The target is a heavy metal transporter from Betaproteobacteria, possibly just one domain of it.

Target sequence: MIEFEVKDMTCGHCVDTIARAVKETVPTASVHIDLSQHLVRVEGSSNLDVIERAIREVGYTPVLKA

Starting antibody Fv, numbered sequentially along each chain: VH: QVQLVQSGAEVKKPGASVKVSCKASGYTFTDFAISWVRQAPGQGLEWMGWIIPEFDIKSYNQKLQGRVTMTTDTSTSTAYMELRSLRSDDTAVYYCARVSEESGTAYEYWGQGTLVTVSS VL: DIVMTQSPDSLAVSLGERATINCKSSQSLFDPPEGRNLLTWYQQKPGQPPKLLIYWASTRESGVPDRFSGSGSGTDFTLTISSLQAEDVAVYYCQSTDGVPETFGQGTKLEIK

Structure prediction before any mutation:
């Protein structure tokens, strides 16, 4: 399970954009997003660098949570 | 042609639940979020939450105190909003709405509204 | 929560004259990833759902007459009807679609003087 804080994810369109980017990059993963806490959680993948890059490529700033 | 058609009016007693349906047509249901907005008689608009059907990702207005559940059935292109533990101040017209493709955030398409009356 | 405050609460304007409605948000609505102000204007007539007029603060929805225009950025926004028509009598709402919850202004009732 990988979790990012994405503070610049502040709207429903942001969530949709990020979720689709992650799913396109890692089709076997499940994505869970809590917009009120600015959290993106990805289960079923350990490809941290790939997921992080996918979120950056659609214009958002992910920060890995320990 | 995008259409959102809602279920009919409901009369409920305090403490009951209501589940309003919103059947979508004219587009690929899983491509767009569905939002729920209510309006008490003579009052303004209140956002209740949205659901992204493709991922089952939801966001709710905390003022509803965890009483709301939004779901979808992608096989029938239908969104549902259930409000539990109804109170008289839940009397309102409940709308479903879909975001515009261009903006991704503005509500271009609206259902006709569903009046829910909560009275003892 | 982002608080959206409209002014005035109501106004009366003569046919053919300009109507101006203001909306102020408690936080900036500029969204850097989108590069847009996430401010939307709706028109609502009695017994009808809201109708989308303006999105991204100043972009007119298709089919909306060009007498409707939106302006502003950050926290201060304006809806202008350049020449009021009888069919423009309605309640107008601004909305933030940034943050949780999404929030509407309290509405501005527009009447013919």
């Amino acid at each position: 399970m990988i979790e990012f804080e994405v503070k610049d994810m502040t709207c429903g369109h942001c969530v949709d954009t990020i979720a689709r980017a992650v799913k396109e990059t890692v089709p076997t993963a499940s994505v869970h997003i809590d917009l009120s806490q600015h959290l993106v959680r990805v289960e079923g993948s350990s490809n941290l660098d790939v997921i992080e890059r996918a979120i950056r490529e659609v214009g958002y700033t992910p920060v890995l949570k320990a | 042609q995008v259409q959102l058609v809602q279920s009919g009016a409901e009369v409920k007693k305090p403490g009951a639940s209501v589940k309003v349906s919103c059947k979508a047509s004219g587009y690929t249901f899983t491509d767009f979020a569905i939002s729920w907005v209510r309006q008490a008689p003579g009052q303004g608009l209140e956002w209740m939450g949205w659901i992204i059907p493709e991922f089952d990702i939801k966001s709710y207005n905390q003022k509803l105190q965890g009483r709301v559940t939004m779901t979808t059935d992608t096989s029938t292109s239908t969104a549902y909003m259930e409000l539990r533990s109804l109170r008289s101040d839940d009397t309102a017209v409940y709308y479903c709405a879909r975001v515009s493709e261009e903006s991704g955030t503005a509500y271009e398409y609206w259902g006709q509204g569903t009046l829910v009356t909560v009275s003892s | 929560d982002i608080v959206m405050t409209q002014s005035p609460d109501s106004l009366a304007v003569s046919l053919g004259e300009r109507a101006t409605i203001n909306c102020k948000s408690s936080q900036s609505l500029f969204d850097p990833p989108e590069g847009r102000n996430l401010l939307t204007w709706y028109q609502q007539k009695p017994g009808q759902p809201p109708k989308l007029l303006i999105y991204w603060a100043s972009t007119r929805e298709s089919g909306v007459p060009d007498r409707f225009s939106g302006s502003g950025s950050g926290t201060d926004f304006t809806l202008t009807i350049s020449s009021l028509q009888a069919e423009d009598v309605a309640v107008y709402y601004c909305q933030s679609t940034d943050g949780v919850p999404e929030t509407f202004g309290q509405g501005t009732k527009l009447e013919i003087k």

All structures and binding changes here are computed predictions, not laboratory observations.

## Heavy-chain 30 and 57, light-chain 38

Take arginine in place of heavy-chain Thr30, proline in place of heavy-chain Ile57 and histidine in place of light-chain Leu38: is predicted binding stronger, weaker or unchanged? Much weaker, so the starting design remains the parent sequence.

Originally, Thr30's backbone hydrogen-bonds to target Arg20, Ile57 rests against target Val15 and Ile33, and Leu38 meets target Cys11. The variant cannot be placed reliably, and no single mutation can be blamed.

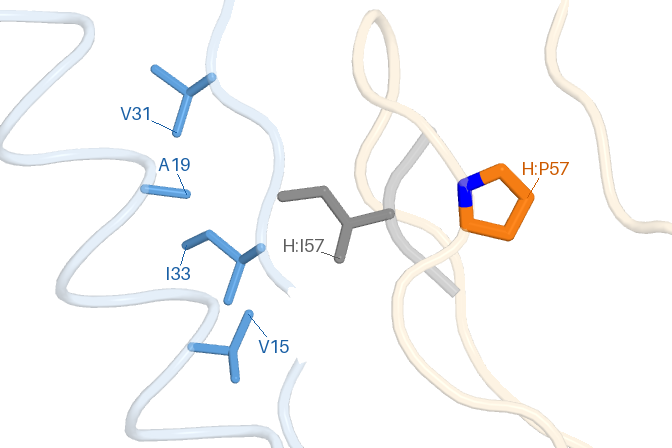
Proline in place of heavy-chain Ile57 near target Val15, Ala19, Val31 and Ile33, with the old side chain gray, the new one orange and the target's residues blue. Each close-up shows one of several predicted models, with close polar atoms joined by dashes; the description keeps to bonds found in a majority of the models.

## Heavy-chain 55

Does tyrosine in place of heavy-chain Phe55 improve predicted binding? No, it falls sharply, and the parent sequence stays.

This CDR-H2 phenylalanine lies against target Ala19, Arg20, Lys23 and Val31. Tyrosine adds only a hydroxyl, yet no dependable binding position emerges. Perhaps the site lacks room or a partner for that polar group.

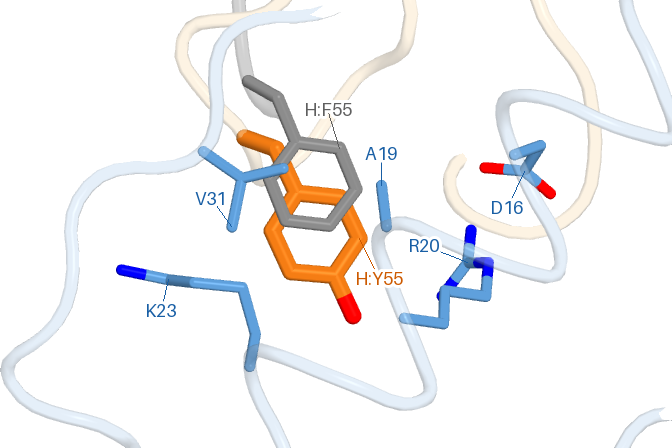
Tyrosine in place of heavy-chain Phe55, with target Asp16, Ala19, Arg20, Lys23 and Val31.

## Light-chain 98

Which word fits predicted binding with tyrosine in place of light-chain Asp98, stronger or weaker? Stronger, and this becomes the parent sequence.

In CDR-L3, aspartate's hydrogen bond to target Thr10 gives way to ring packing on the same residue, while heavy-chain Thr105 gains contact with target Cys11. Covering threonine may be worth more than bonding to it with a charged group that is costly to strip of water.

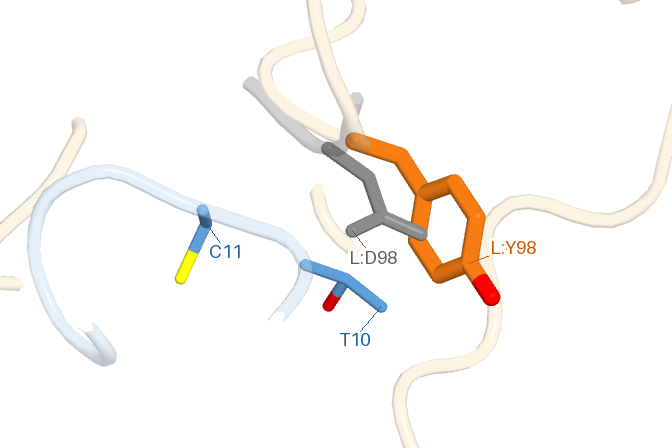
Tyrosine in place of light-chain Asp98, with target Thr10 and Cys11.

## Heavy-chain 57

Would tyrosine in place of heavy-chain Ile57 make a stronger or weaker candidate? Far weaker, the prediction suggests, so isoleucine stays.

Isoleucine's branched hydrocarbon suits target Val15 and Ile33. With tyrosine, the arrangement of the complex is uncertain; a long, rigid ring may not fit this patch.

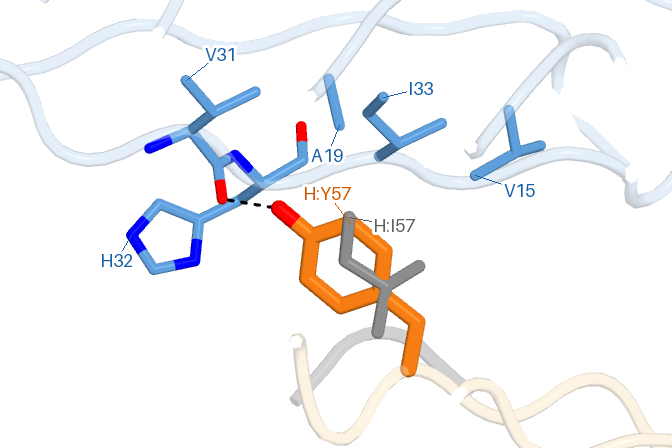
Tyrosine in place of heavy-chain Ile57, with target Val15, Ala19, Val31, His32 and Ile33.

## Heavy-chain 31

Where does glycine in place of heavy-chain Asp31 belong: stronger, weaker or unchanged? Essentially unchanged in the prediction, and it is not kept.

Asp31, in CDR-H1, hydrogen-bonds to target Arg20 through its backbone. Glycine only grazes that arginine, but heavy-chain Glu54 now leans against it, possibly making up the loss.

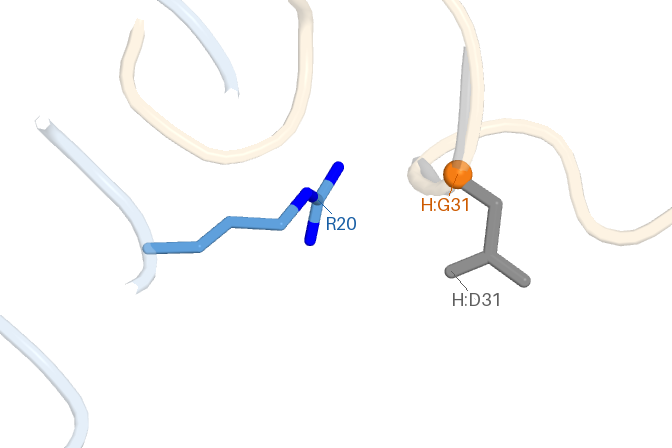
Glycine in place of heavy-chain Asp31, with target Arg20.

## Heavy-chain 32

Does leucine in place of heavy-chain Phe32 help the antibody bind? Yes, predicted binding rises, and leucine joins the parent sequence.

Both side chains hardly reach target Arg20. Heavy-chain Glu54 gains contact with that arginine, but it does so in the previous trial without a net benefit. The contacts leave this improvement unexplained.

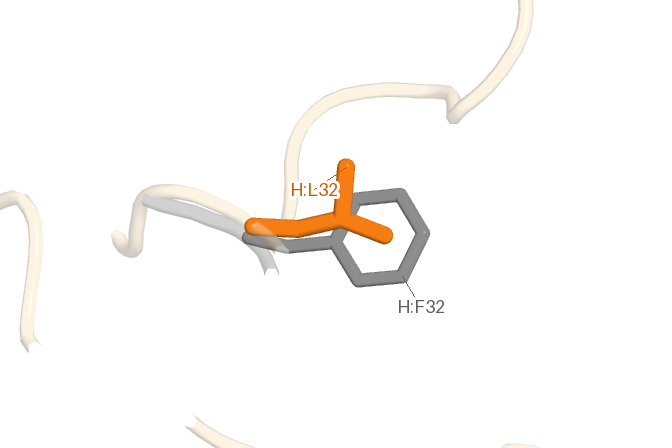
Leucine in place of heavy-chain Phe32, with no target residue close enough to draw.

## Heavy-chain 104

Is stronger or weaker the word for leucine in place of heavy-chain Gly104? Weaker, by a wide predicted margin, so glycine stays.

This CDR-H3 glycine just brushes target His13, whereas leucine presses against it. Why might added contact hurt? The loop may need glycine's small size or its unusual backbone freedom.

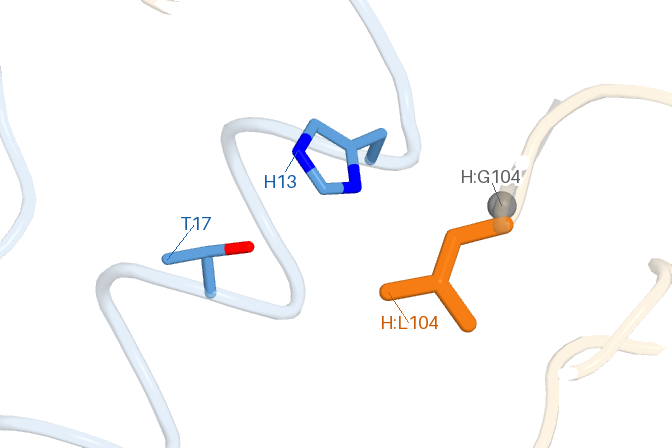
Leucine in place of heavy-chain Gly104, with target His13 and Thr17.

## Light-chain 30, 31 and 34

Would light-chain leucine in place of Phe30, serine in place of Asp31 and leucine in place of Glu34 make a stronger or weaker candidate? Stronger, by the prediction, and all three enter the parent sequence.

Within CDR-L1, position 30 has no lasting target contact either way, and serine preserves the hydrogen bond to target Thr10. Glu34 hydrogen-bonds to target His13 and Tyr60; leucine gives up those bonds, keeps the packing on His13 and adds target Cys14. Shedding charge and adding nonpolar contact may help, but the credit belongs to the set.

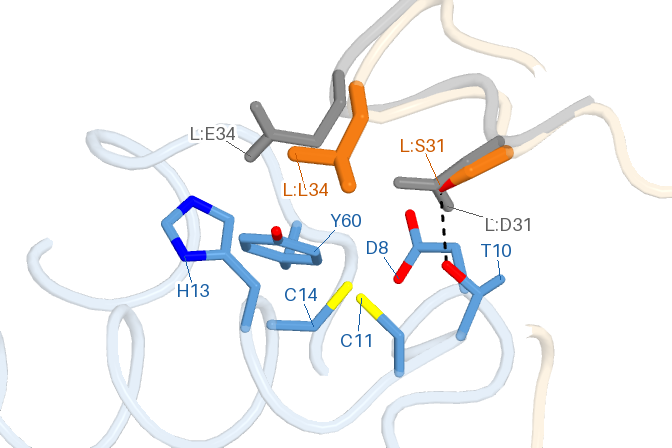
Light-chain leucine in place of Glu34 and serine in place of Asp31, with target Asp8, Thr10, Cys11, His13, Cys14 and Tyr60.

## Light-chain 99

How should we sort phenylalanine in place of light-chain Gly99: stronger, weaker or unchanged? Predicted binding is about unchanged, and the parent sequence keeps glycine.

The backbone-to-backbone hydrogen bond with target Thr10 survives. The ring reaches target Leu35, Ser36 and His38, and light-chain Val100 also meets Ser36, yet this extra contact brings no evident reward.

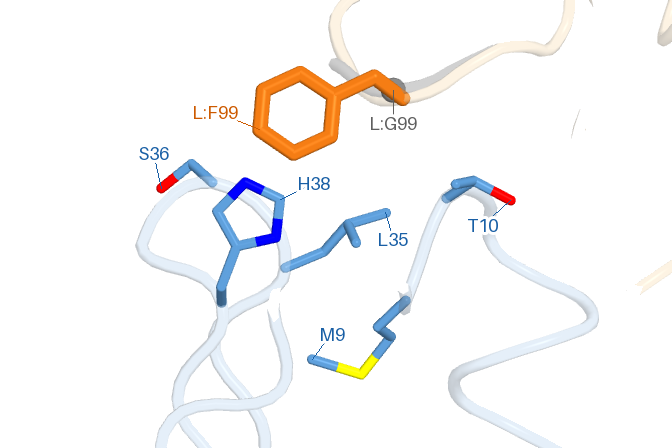
Phenylalanine in place of light-chain Gly99, with target Met9, Thr10, Leu35, Ser36 and His38.

## Heavy-chain 50 and 54, light-chain 34

Do isoleucine in place of heavy-chain Trp50, aspartate in place of heavy-chain Glu54 and aspartate in place of light-chain Leu34 improve binding? No, it is predicted to be far worse, and none is kept.

Asp54 turns packing against target Arg20 into a salt bridge. However, position 50 loses target Gly12 and Val15, and position 34 loses target His13 and Cys14. Those losses plausibly outweigh the new charge pair, though the effects cannot be separated.

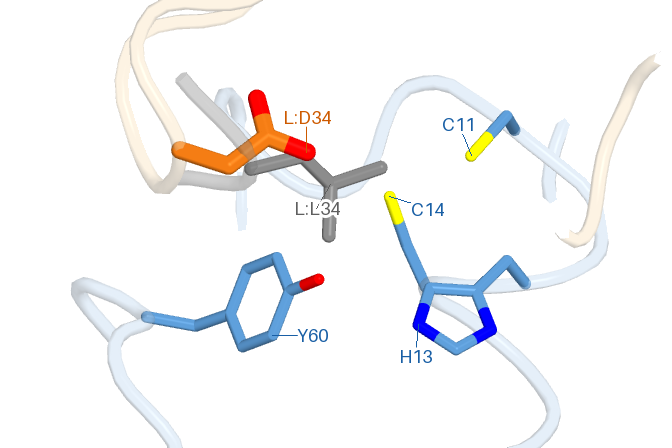
Aspartate in place of light-chain Leu34, with target Cys11, His13, Cys14 and Tyr60.

## Heavy-chain 103

Stronger or weaker with threonine in place of heavy-chain Ser103? Neither; predicted binding is about equal, and serine stays.

Both residues only skim target His13, so the added methyl group probably has little to act on.

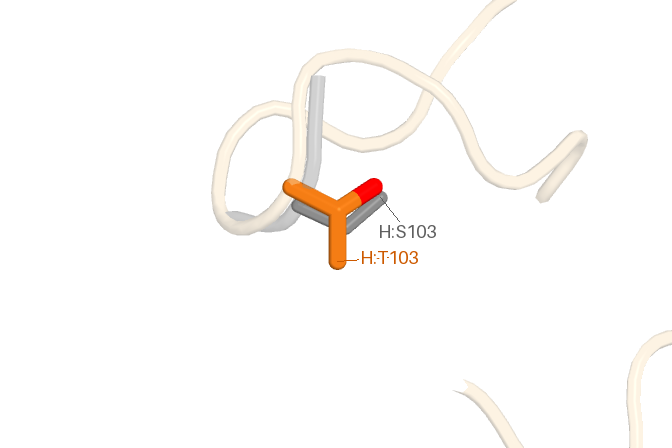
Threonine in place of heavy-chain Ser103, with no target residue near enough to draw.

## Heavy-chain 57 again

Would methionine in place of heavy-chain Ile57 be a stronger or weaker candidate? Weaker, the prediction says, so the parent sequence stands.

Methionine keeps target Ile33 and reaches Ala19, Val31 and His32, but leaves Val15. Given tyrosine's result too, this position seems to prefer a compact, branched shape over longer reach.

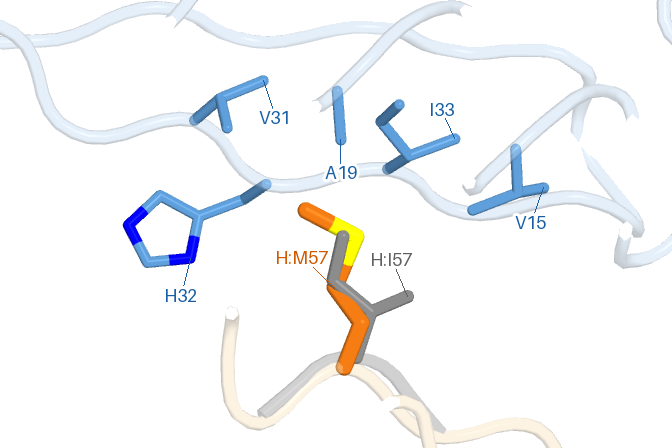
Methionine in place of heavy-chain Ile57, with target Val15, Ala19, Val31, His32 and Ile33.

## Heavy-chain 31 and 104, light-chain 38

Consider serine in place of heavy-chain Asp31, threonine in place of heavy-chain Gly104 and glycine in place of light-chain Leu38: stronger, weaker or unchanged? Much weaker in the prediction, and all are dropped.

Serine retains the backbone bond to target Arg20, threonine hydrogen-bonds to target His13, and glycine abandons target Cys11. Elsewhere in the heavy chain, Glu54 forms a salt bridge with Arg20 and Ser103 and Thr105 engage His13, but Thr30 loses Arg20 and Ile52 loses target Val15. Lost packing, the replacement of Gly104, or both may be responsible.

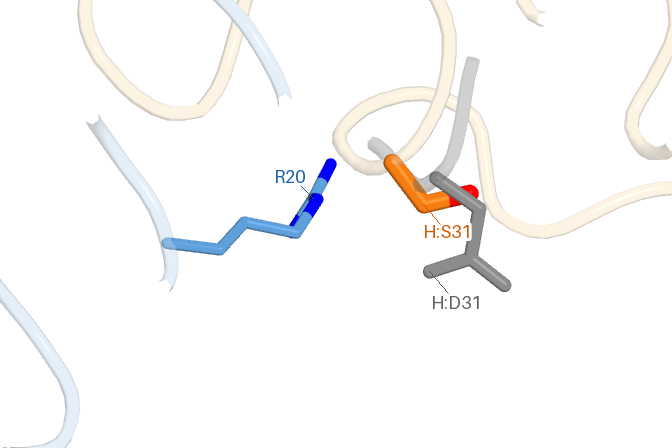
Serine in place of heavy-chain Asp31, with target Arg20.

## Heavy-chain 104, light-chain 31 and 98

Is binding better with arginine in place of heavy-chain Gly104, aspartate in place of light-chain Ser31 and leucine in place of light-chain Tyr98? No, it is predicted to drop steeply, leaving the parent sequence as it is.

Arginine lies against target His13 and forms a salt bridge with target Asp16, but approaches the like charge of target Arg20, which loses contact with heavy-chain Glu54. Both light-chain positions keep their contacts with target Thr10. Replacing Gly104 is again a suspect, though not isolated here.

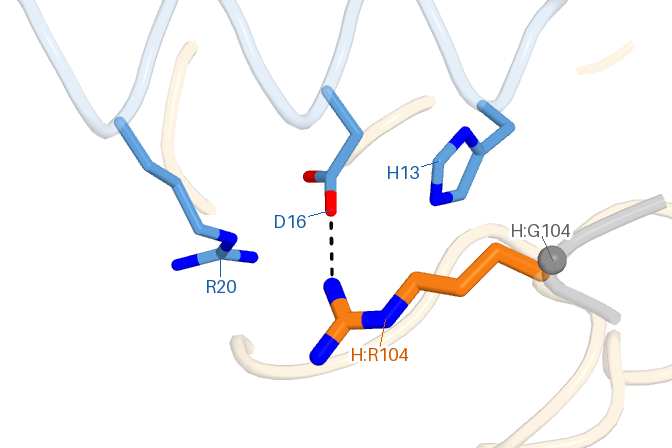
Arginine in place of heavy-chain Gly104, with target His13, Asp16 and Arg20.

## Light-chain 98 again

Which describes phenylalanine in place of light-chain Tyr98, stronger or weaker? Neither; the predictions are about level, and tyrosine stays.

Either ring rests on target Thr10, suggesting that the hydroxyl contributes little.

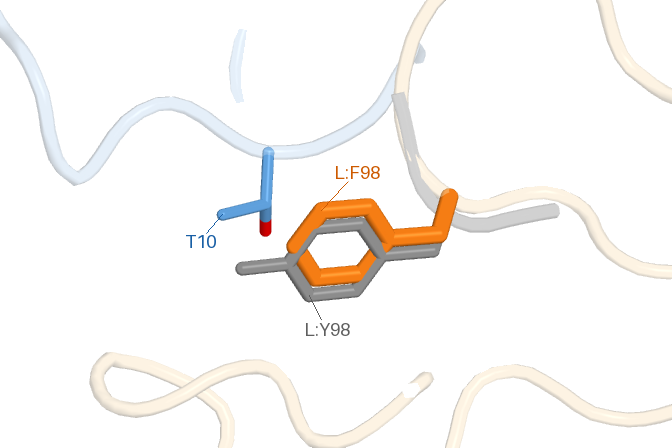
Phenylalanine in place of light-chain Tyr98, with target Thr10.

## What the predictions favor

The best design carries heavy-chain Leu32 and light-chain Leu30, Ser31, Leu34 and Tyr98. It is predicted to bind far better than the starting design, with a confidently modelled interface.

Its sequence: VH: QVQLVQSGAEVKKPGASVKVSCKASGYTFTDLAISWVRQAPGQGLEWMGWIIPEFDIKSYNQKLQGRVTMTTDTSTSTAYMELRSLRSDDTAVYYCARVSEESGTAYEYWGQGTLVTVSS VL: DIVMTQSPDSLAVSLGERATINCKSSQSLLSPPLGRNLLTWYQQKPGQPPKLLIYWASTRESGVPDRFSGSGSGTDFTLTISSLQAEDVAVYYCQSTYGVPETFGQGTKLEIK

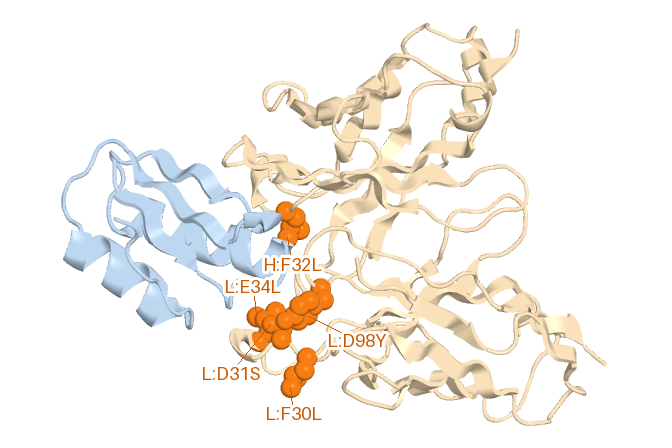
The whole final complex, with the target pale blue, the binder pale orange and side chains that differ from the start as orange spheres.

On the heavy chain, the predictions favor hydrophobic packing along the target helix from Gly12 to Lys23. Trp50, Ile52 and Ile57 gather around target Val15, while Phe55 covers target Ala19, Arg20 and Lys23. Glu54 and the backbones of Thr30 and Asp31 also meet Arg20. Position 57 does best with isoleucine, 55 with a plain aromatic ring and 104 with glycine. Leucine is preferred to phenylalanine at 32, for unclear reasons.

On the light chain, they favor surrounding target Thr10 with an aromatic ring at 98 and hydrogen bonds from Ser31 and the backbone at 99. Nonpolar Leu34 and Leu38 cover target Cys11, His13 and Cys14, although their support comes only from combined mutations.

The predictions argue against a hydroxyl on heavy-chain Phe55, longer side chains at heavy-chain 57, added bulk at heavy-chain 104, and giving up existing packing for new salt bridges.